# Questions at the Interface: A Binder for a Plastocyanin/Azurin Family Protein

The target is a plastocyanin/azurin family copper-binding protein from Halobacteria.

Target sequence: MQKNRRKTLKQIAVVATTLGVAGCSNSADSGTAESENGTAEPGNSGSTNQEESDYTVGMYTDLYNDPVGLHIQPGETVSFKLVSGAHSATAYHPDNENALRRRIPEGAEAWDTGVFGDTGTTREVTFETEGTHDYYCIPHKMVGMVGRIVVGEPGGPAEESENPDMKLPDSQRIVDEDKVTWEDWQSNV

Starting binder, the first template: MMEEFERKFERELERFKRRLRREVGGGKFEGEIEEFDASARLMVRIFKERAKAMSDEELKYNLKKFWGSIQFDMRFFRRLVLRKFRAQ

Predicted complex (target, then binder):
Amino acid sequence: MQKNRRKTLKQIAVVATTLGVAGCSNSADSGTAESENGTAEPGNSGSTNQEESDYTVGMYTDLYNDPVGLHIQPGETVSFKLVSGAHSATAYHPDNENALRRRIPEGAEAWDTGVFGDTGTTREVTFETEGTHDYYCIPHKMVGMVGRIVVGEPGGPAEESENPDMKLPDSQRIVDEDKVTWEDWQSNV
Amino acid sequence: MMEEFERKFERELERFKRRLRREVGGGKFEGEIEEFDASARLMVRIFKERAKAMSDEELKYNLKKFWGSIQFDMRFFRRLVLRKFRAQ
Repeated sequence: MQKNRRKTLKQIAVVATTLGVAGCSNSADSGTAESENGTAEPGNSGSTNQEESDYTVGMYTDLYNDPVGLHIQPGETVSFKLVSGAHSATAYHPDNENALRRRIPEGAEAWDTGVFGDTGTTREVTFETEGTHDYYCIPHKMVGMVGRIVVGEPGGPAEESENPDMKLPDSQRIVDEDKVTWEDWQSNV
Repeated sequence: MMEEFERKFERELERFKRRLRREVGGGKFEGEIEEFDASARLMVRIFKERAKAMSDEELKYNLKKFWGSIQFDMRFFRRLVLRKFRAQ
């Protein structure tokens, strides 16, 4: 029974079209774990959730993502926050509009927040597949609004060539530094 | 070719802003409109720099697609503003 939950964790990506259901199905399953972590000073902060809730990529009217490079672990969630303008975070996957080529790991499912423009709102994506995940903003791809998330260790098609839409930080740098901010990266483009 | 596009862009951006101002009653959402204007001009500045590396054929093709992206932004921004306006 619990084995089925392990298998379903492989590649269930949260797609932007369902962001309204955030905090959804996962919260109810392992129930007992929350009470255990609550002993010391509960607040449900267990050992990990605070750090996962702090993974945020801001999207800006100046046509960039911040951080432009982010390191996370399999199973963790990134919140794409609309800081200003209207944007999407859309995986380089053949099923997505204008992706042209794959720049996410083989076996990773397509993901796309869709375009949204309500300032301060977020859309979340959970990453299960290890490797390098490049993404772009649909309307701003041609002007280089791209980003990179390294899940676990670098790997996959994104490592085989430079991003054609704009240069991104090396994946090993992203791993070594945990993130690469736009402020630090912008002089390289 | 790029100069001709820039003149078209300027005309269409100004026409878009005038139309939107009329739809919301003038004087409203001016901050948002100016932010959109600045962003659209930034897009064109970035694209123009990239166009220097394109052949004439590449530029012709990419300008068509680029204009489509600008039109998408205009339509999306208008919808957003009008939604906010009707909620007032």

Every structure and every verdict on binding below is computed; nothing has been measured in a laboratory.

## 1. F72Q

Q: I need a binder at least as good as the template. Does the F72Q mutant clear that bar?

A: No, it is predicted to fall far short, so the template stays as it is. Position 72 lies on the binder's third helix, where the phenylalanine packs against the target's V115 and P139. The glutamine loses V115 and makes only slight contact with I138 and P139. A likely reason is polarity: an uncharged but polar chain is a poorer partner for these nonpolar residues than an aromatic ring.

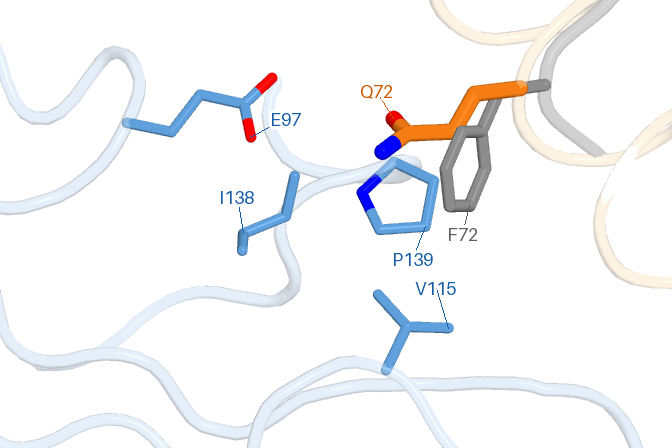
Close-up of F72Q, with the old side chain in gray, the new one in orange and the target's E97, V115, I138 and P139 in blue. These views use one predicted model apiece and draw its polar contacts as dashes; only those that persist from model to model count as bonds in the text.

## 2. R50Y

Q: Characterise the effect of R50Y on binding to the target.

A: Unfavourable: predicted binding suffers badly, and the swap is dropped. R50 sits on the binder's second helix. Its side chain H-bonds to the target's backbone at M142 and D165 and also packs on V143. The model does not place the tyrosine mutant reliably, so its new contacts cannot be read. What can be said is that tyrosine lacks arginine's positive charge, which may be part of the loss.

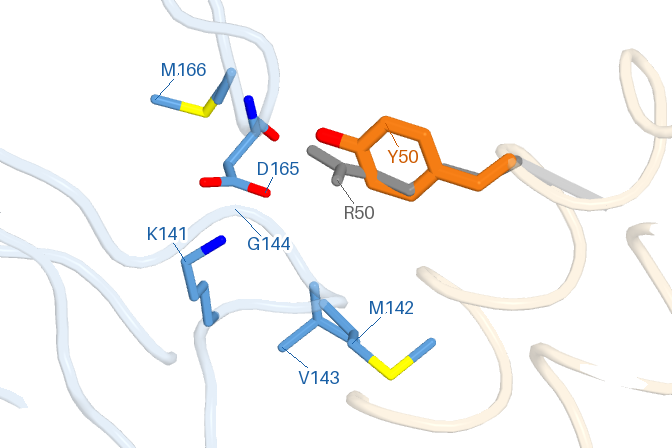
Close-up of R50Y, with the mutant laid onto the earlier design's pose and the target's K141, M142, V143, G144, D165 and M166 drawn.

## 3. R50N

Q: If the binder carried R50N, would its binding to the target get stronger?

A: No, it would weaken instead, and by a large margin in the prediction. The template keeps R50. The arginine being replaced is the one that reaches the backbone of M142 and D165 while resting on V143. Asparagine is polar but much shorter and uncharged, so it probably cannot do all of that work. Again the modelled placement is too uncertain to say what the new side chain touches.

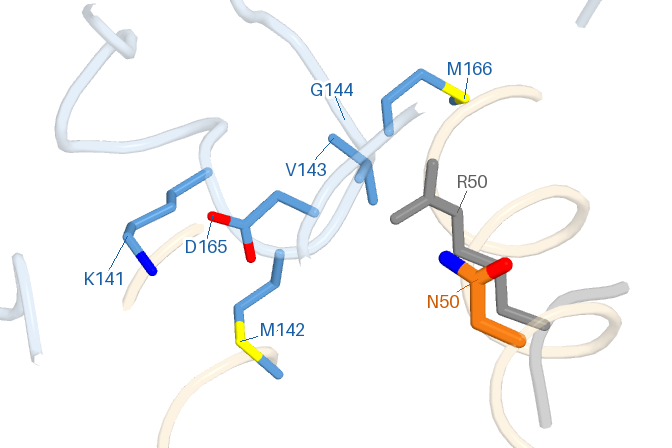
Close-up of R50N, with the target's K141, M142, V143, G144, D165 and M166 drawn.

## 4. N62Q

Q: Kindly let me know what you would expect N62Q to do to the strength of binding, if anything.

A: Probably weaken it; the predicted loss is plain, though not among the largest, and N62 stays. This residue is on the third helix, against the target's M142. Glutamine is the same kind of side chain, one carbon longer, and it still packs on M142. The contacts therefore do not explain the drop.

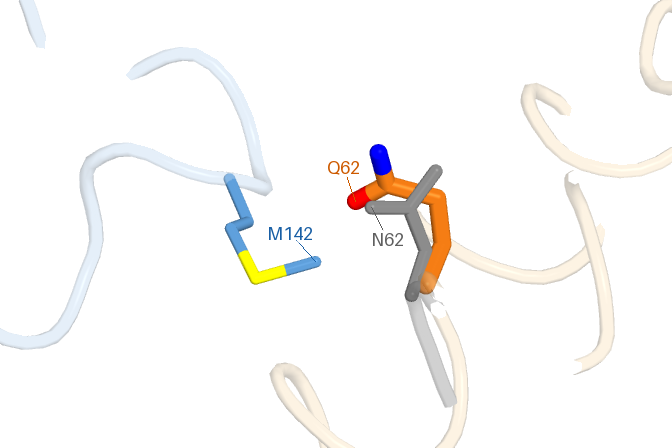
Close-up of N62Q, with the target's M142 drawn.

## 5. R83Y

Q: I need a binder at least as good as the template. Does the R83Y mutant clear that bar?

A: No, the prediction puts it far below, and the swap is not kept. R83, on the third helix, forms a salt bridge with the target's D118. The tyrosine settles into no lasting contact with the target. Tyrosine has no positive charge to offer an aspartate, so the lost salt bridge is a reasonable suspect.

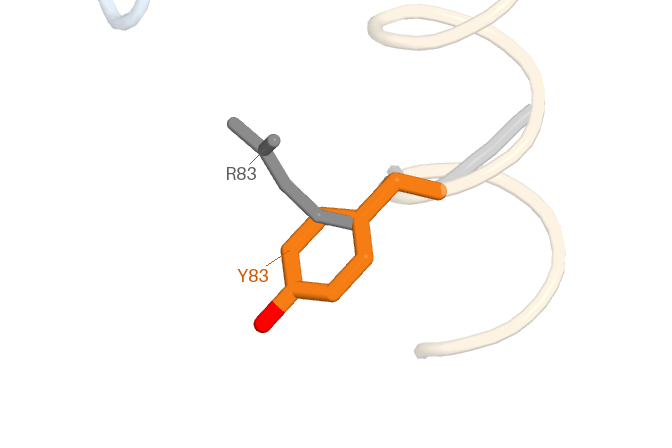
Close-up of R83Y, with the old binder laid onto the new pose and no target residue close enough to be drawn.

## 6. R83N

Q: Characterise the effect of R83N on binding to the target.

A: Unfavourable: predicted binding suffers, plainly but less than with tyrosine at this position. The template keeps R83. Asparagine is neutral too, so the salt bridge with D118 disappears and nothing steady replaces it. Elsewhere, the binder's E35 gains an H-bond to the target's T61, which evidently does not make up the difference. Losing the charge pair fits both mutants tried here.

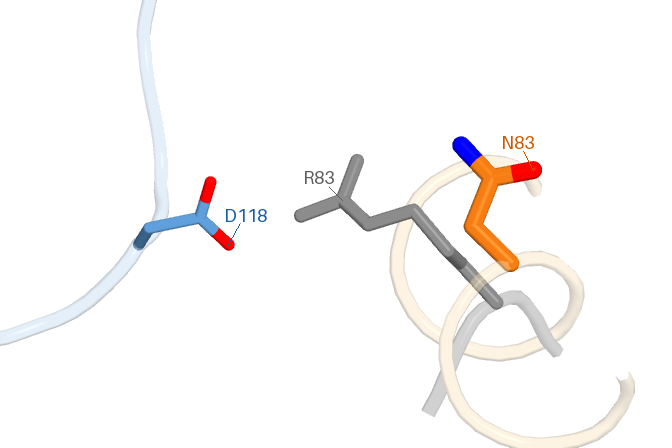
Close-up of R83N, with the target's D118 drawn.

## 7. R50K

Q: If the binder carried R50K, would its binding to the target get stronger?

A: No, it would weaken instead, and the predicted drop is large. R50 remains in the template. This mutant is instructive because lysine keeps the positive charge and, in the model, still H-bonds to the backbone of both M142 and D165. What goes missing is the packing on V143. Charge and H-bonds alone thus seem insufficient here; the arginine's broader contact may matter as well.

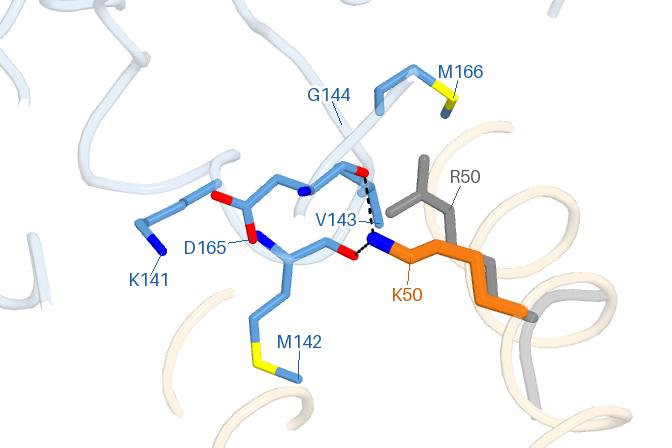
Close-up of R50K, with the target's K141, M142, V143, G144, D165 and M166 drawn.

## 8. D73Q

Q: Kindly let me know what you would expect D73Q to do to the strength of binding, if anything.

A: Probably weaken it, and severely, so D73 stays. On the third helix, the aspartate H-bonds to the target's H140 and packs on it. Glutamine does both and adds packing on P139. Around it, E35 gains an H-bond to T61 and S69 gains one to the backbone of P139, while S39 loses its H-bond to the backbone of T61. On balance these contacts look no poorer, so they do not account for the result.

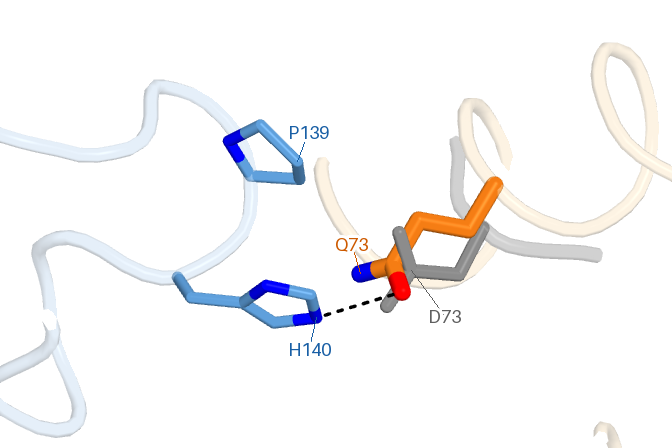
Close-up of D73Q, with the target's P139 and H140 drawn.

## 9. R50W

Q: I need a binder at least as good as the template. Does the R50W mutant clear that bar?

A: No, it is expected to miss by a wide margin, and the template is unchanged. Tryptophan is large and aromatic, but it lacks the positive charge of the arginine that H-bonds to the backbone of M142 and D165 and packs on V143. Bulk by itself is probably no substitute. The mutant's pose is too unsure for its own contacts to be described.

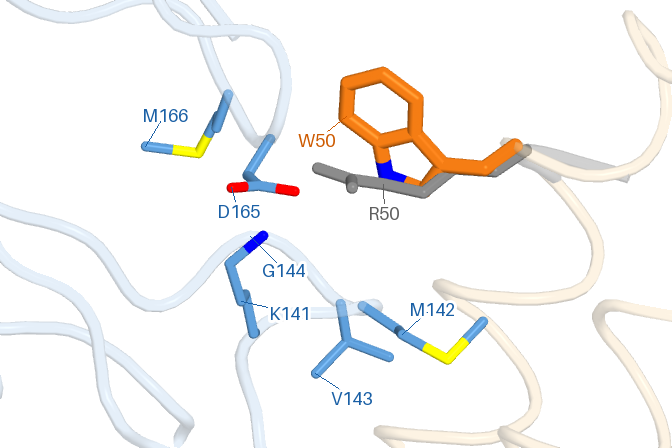
Close-up of R50W, with the mutant laid onto the earlier design's pose and the target's K141, M142, V143, G144, D165 and M166 drawn.

## 10. R75D

Q: Characterise the effect of R75D on binding to the target.

A: Favourable: binding is predicted to improve, and R75D is carried forward in a new template. Position 75 is on the third helix, yet neither the arginine nor the aspartate holds any steady contact with the target. The swap turns a positive charge into a negative one, but the contacts do not show why that helps.

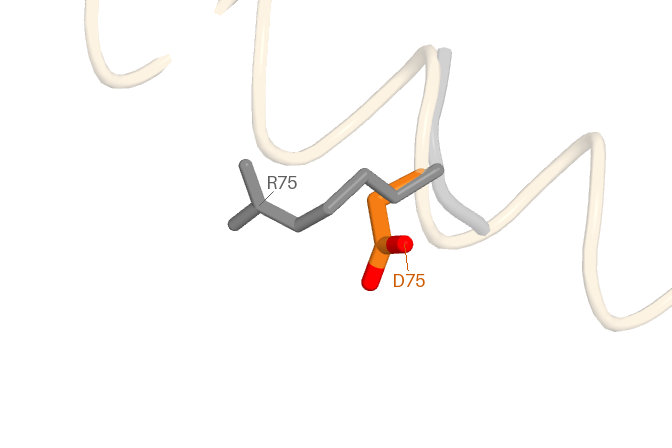
Close-up of R75D, with no target residue close enough to be drawn.

## 11. R79D

Q: If the binder carried R79D, alongside the R75D already in the template, would its binding to the target get stronger?

A: Yes, it would get stronger in the prediction, and the template now carries both swaps. Here too, on the third helix, a positive side chain becomes negative without steadily touching the target before or after. The model even loses the salt bridge between the binder's R83 and the target's D118. The listed contacts point the other way from the outcome, so the cause stays open.

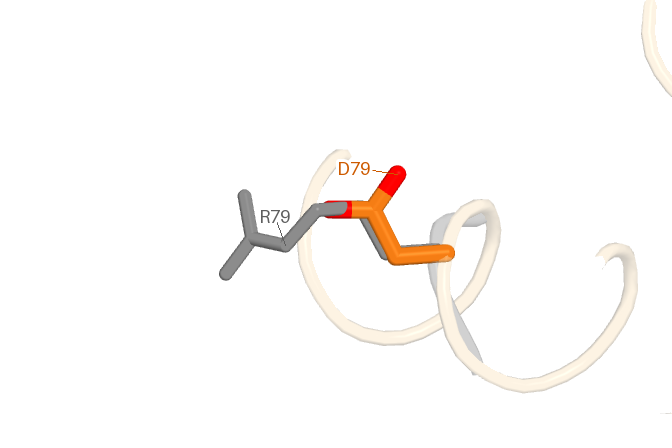
Close-up of R79D, with no target residue close enough to be drawn.

## 12. S69N

Q: Kindly let me know what you would expect S69N to do to the strength of binding, if anything.

A: Probably nothing; the mutant is predicted to bind about as well as the template, which keeps S69. This third-helix serine only grazes the target's P139. The larger asparagine packs on it properly. One more polar contact with a proline may simply be worth little.

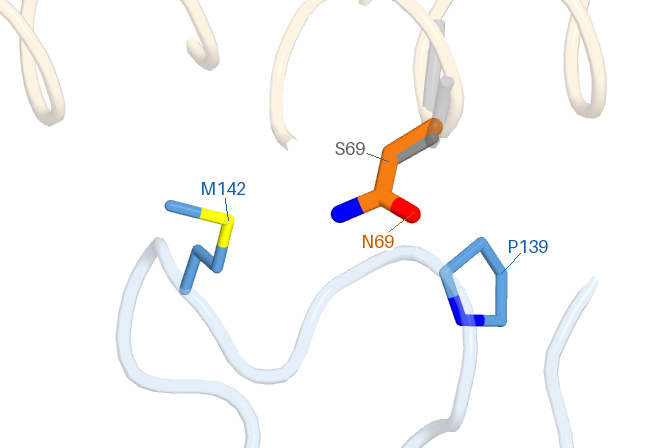
Close-up of S69N, with the target's P139 and M142 drawn.

## 13. D73L

Q: I need a binder at least as good as the template. Does the D73L mutant clear that bar?

A: Yes, and it is predicted to surpass it, so D73L joins R75D and R79D in the template. The aspartate's H-bond to H140 is gone, but leucine packs on both P139 and H140. A nonpolar side chain probably suits the proline better than a charged one does. In the same model, R83 regains its salt bridge with D118, so the leucine's own contacts may not be the whole story.

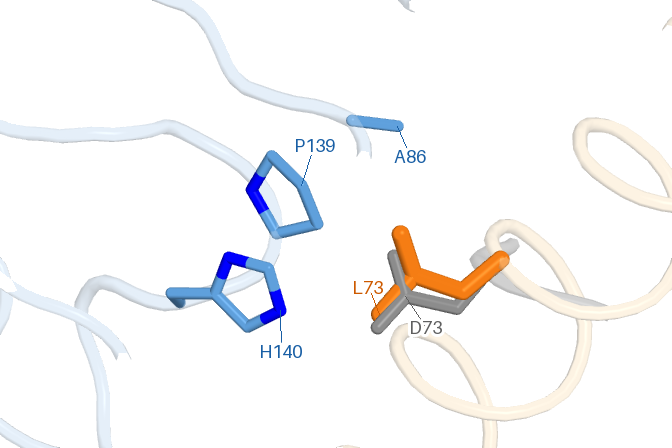
Close-up of D73L, with the target's A86, P139 and H140 drawn.

## 14. E35Q

Q: Characterise the effect of E35Q on binding to the target.

A: Neutral: predicted binding is essentially unaltered, and E35 stays. The residue is on the second helix, where it packs on the target's T61. Glutamine is close to glutamate in size and keeps that packing while giving up the negative charge. The charge therefore seems to count for little at this spot.

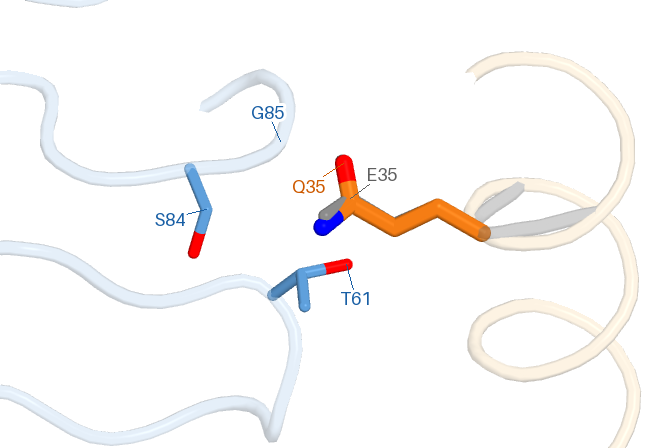
Close-up of E35Q, with the old binder laid onto the new pose and the target's T61, S84 and G85 drawn.

## 15. N62K

Q: If the binder carried N62K, would its binding to the target get stronger?

A: No, binding would stay about the same, by prediction, and the template keeps N62. Lysine is longer and positively charged, yet it packs on M142 just as the asparagine does. Retained packing fits this result, but N62Q also retained it and fared worse on an earlier template, so that contact alone does not settle what position 62 needs.

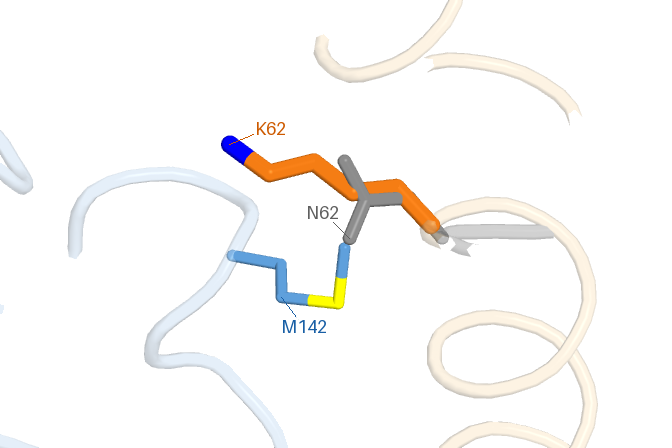
Close-up of N62K, with the target's M142 drawn.

## 16. F47M

Q: Kindly let me know what you would expect F47M to do to the strength of binding, if anything.

A: Probably nothing; the computed ranking barely separates the two, and F47 remains. This second-helix residue packs on the target's M142, and so does the methionine that replaces it. Both side chains are large and nonpolar, which likely explains why one can stand in for the other.

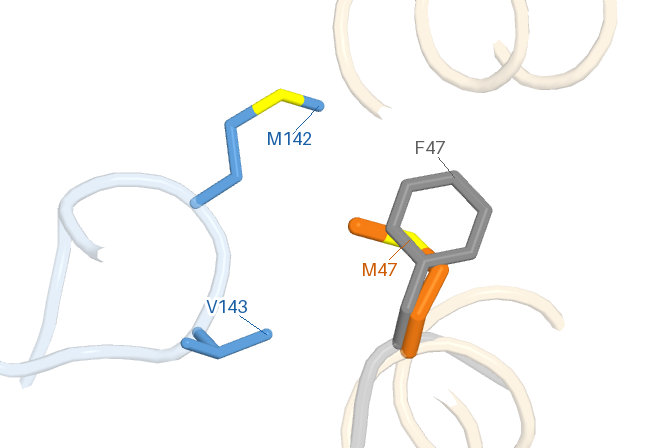
Close-up of F47M, with the target's M142 and V143 drawn.

## 17. R50Q

Q: I need a binder at least as good as the template. Does the R50Q mutant clear that bar?

A: No, it is predicted to fall far short, and R50 is retained. Glutamine holds the H-bond to the backbone of M142 but loses the one to D165, along with the packing on V143. Further off, S39 loses an H-bond to T61 and S69 its packing on P139. The shorter, neutral side chain probably cannot cover everything the arginine reaches.

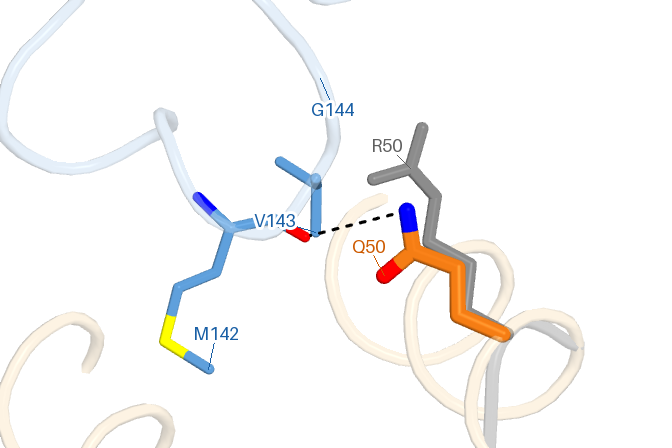
Close-up of R50Q, with the old binder laid onto the new pose and the target's M142, V143 and G144 drawn.

## 18. M43R

Q: Characterise the effect of M43R on binding to the target.

A: Unfavourable: predicted binding suffers heavily, and M43 stays. On the second helix, the methionine packs on H140 and V143. Arginine packs on L63 and H140 and H-bonds to H140, but it gives up V143. Nearby, E35 loses its packing on T61, S39 an H-bond to T61, and F72 its packing on P139. A charged chain is probably a poor replacement for a nonpolar one beside V143.

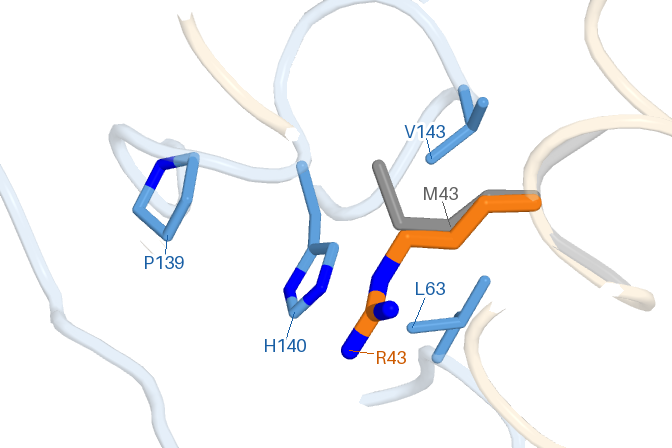
Close-up of M43R, with the target's L63, P139, H140 and V143 drawn.

## The best design

Q: Which design stands at the end?

A: The template carrying R75D, R79D and D73L, which is predicted to bind far better than the starting binder.

Final design: MMEEFERKFERELERFKRRLRREVGGGKFEGEIEEFDASARLMVRIFKERAKAMSDEELKYNLKKFWGSIQFLMDFFRDLVLRKFRAQ

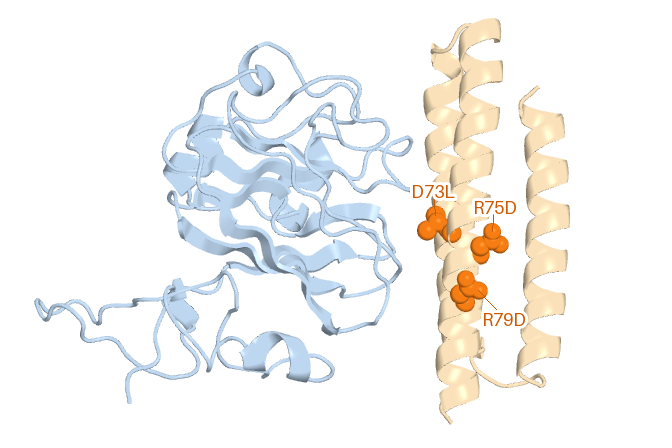
The whole final complex, with the target in pale blue, the binder in pale orange and the side chains that differ from the start as orange spheres.

## What this target wants from a binder

Q: Which positions carry the interface, and what should each one hold?

A: The predictions are firmest on R50. Tyrosine, asparagine, lysine, tryptophan and glutamine all cost a great deal there, so they favor an arginine that both H-bonds to the backbone of M142 and D165 and packs on V143. Lysine shows that keeping the H-bonds is not enough.

Around it, the target offers a largely nonpolar surface. The predictions favor phenylalanine over glutamine at 72, against V115 and P139, and methionine over arginine at 43, against H140 and V143. At 73, facing P139 and H140, leucine is favored over aspartate; glutamine did badly there on an earlier template. At 47, phenylalanine and methionine serve equally well against M142.

At 83, arginine is favored for its salt bridge with D118, since tyrosine and asparagine both lose ground. Some doubt remains, because R79D improves the prediction even while that bridge is missing. At 75 and 79, aspartate is favored over arginine, for reasons the contacts do not reveal.

Q: Where is there freedom, and what is best avoided?

A: Positions 35 and 69 accept the one swap tried at each, and 62 accepts lysine but not glutamine. What the predictions advise against is replacing R50, putting polar or charged side chains in place of F72 or M43, and judging a swap by its contact count alone: D73Q keeps its contacts and still fares far worse.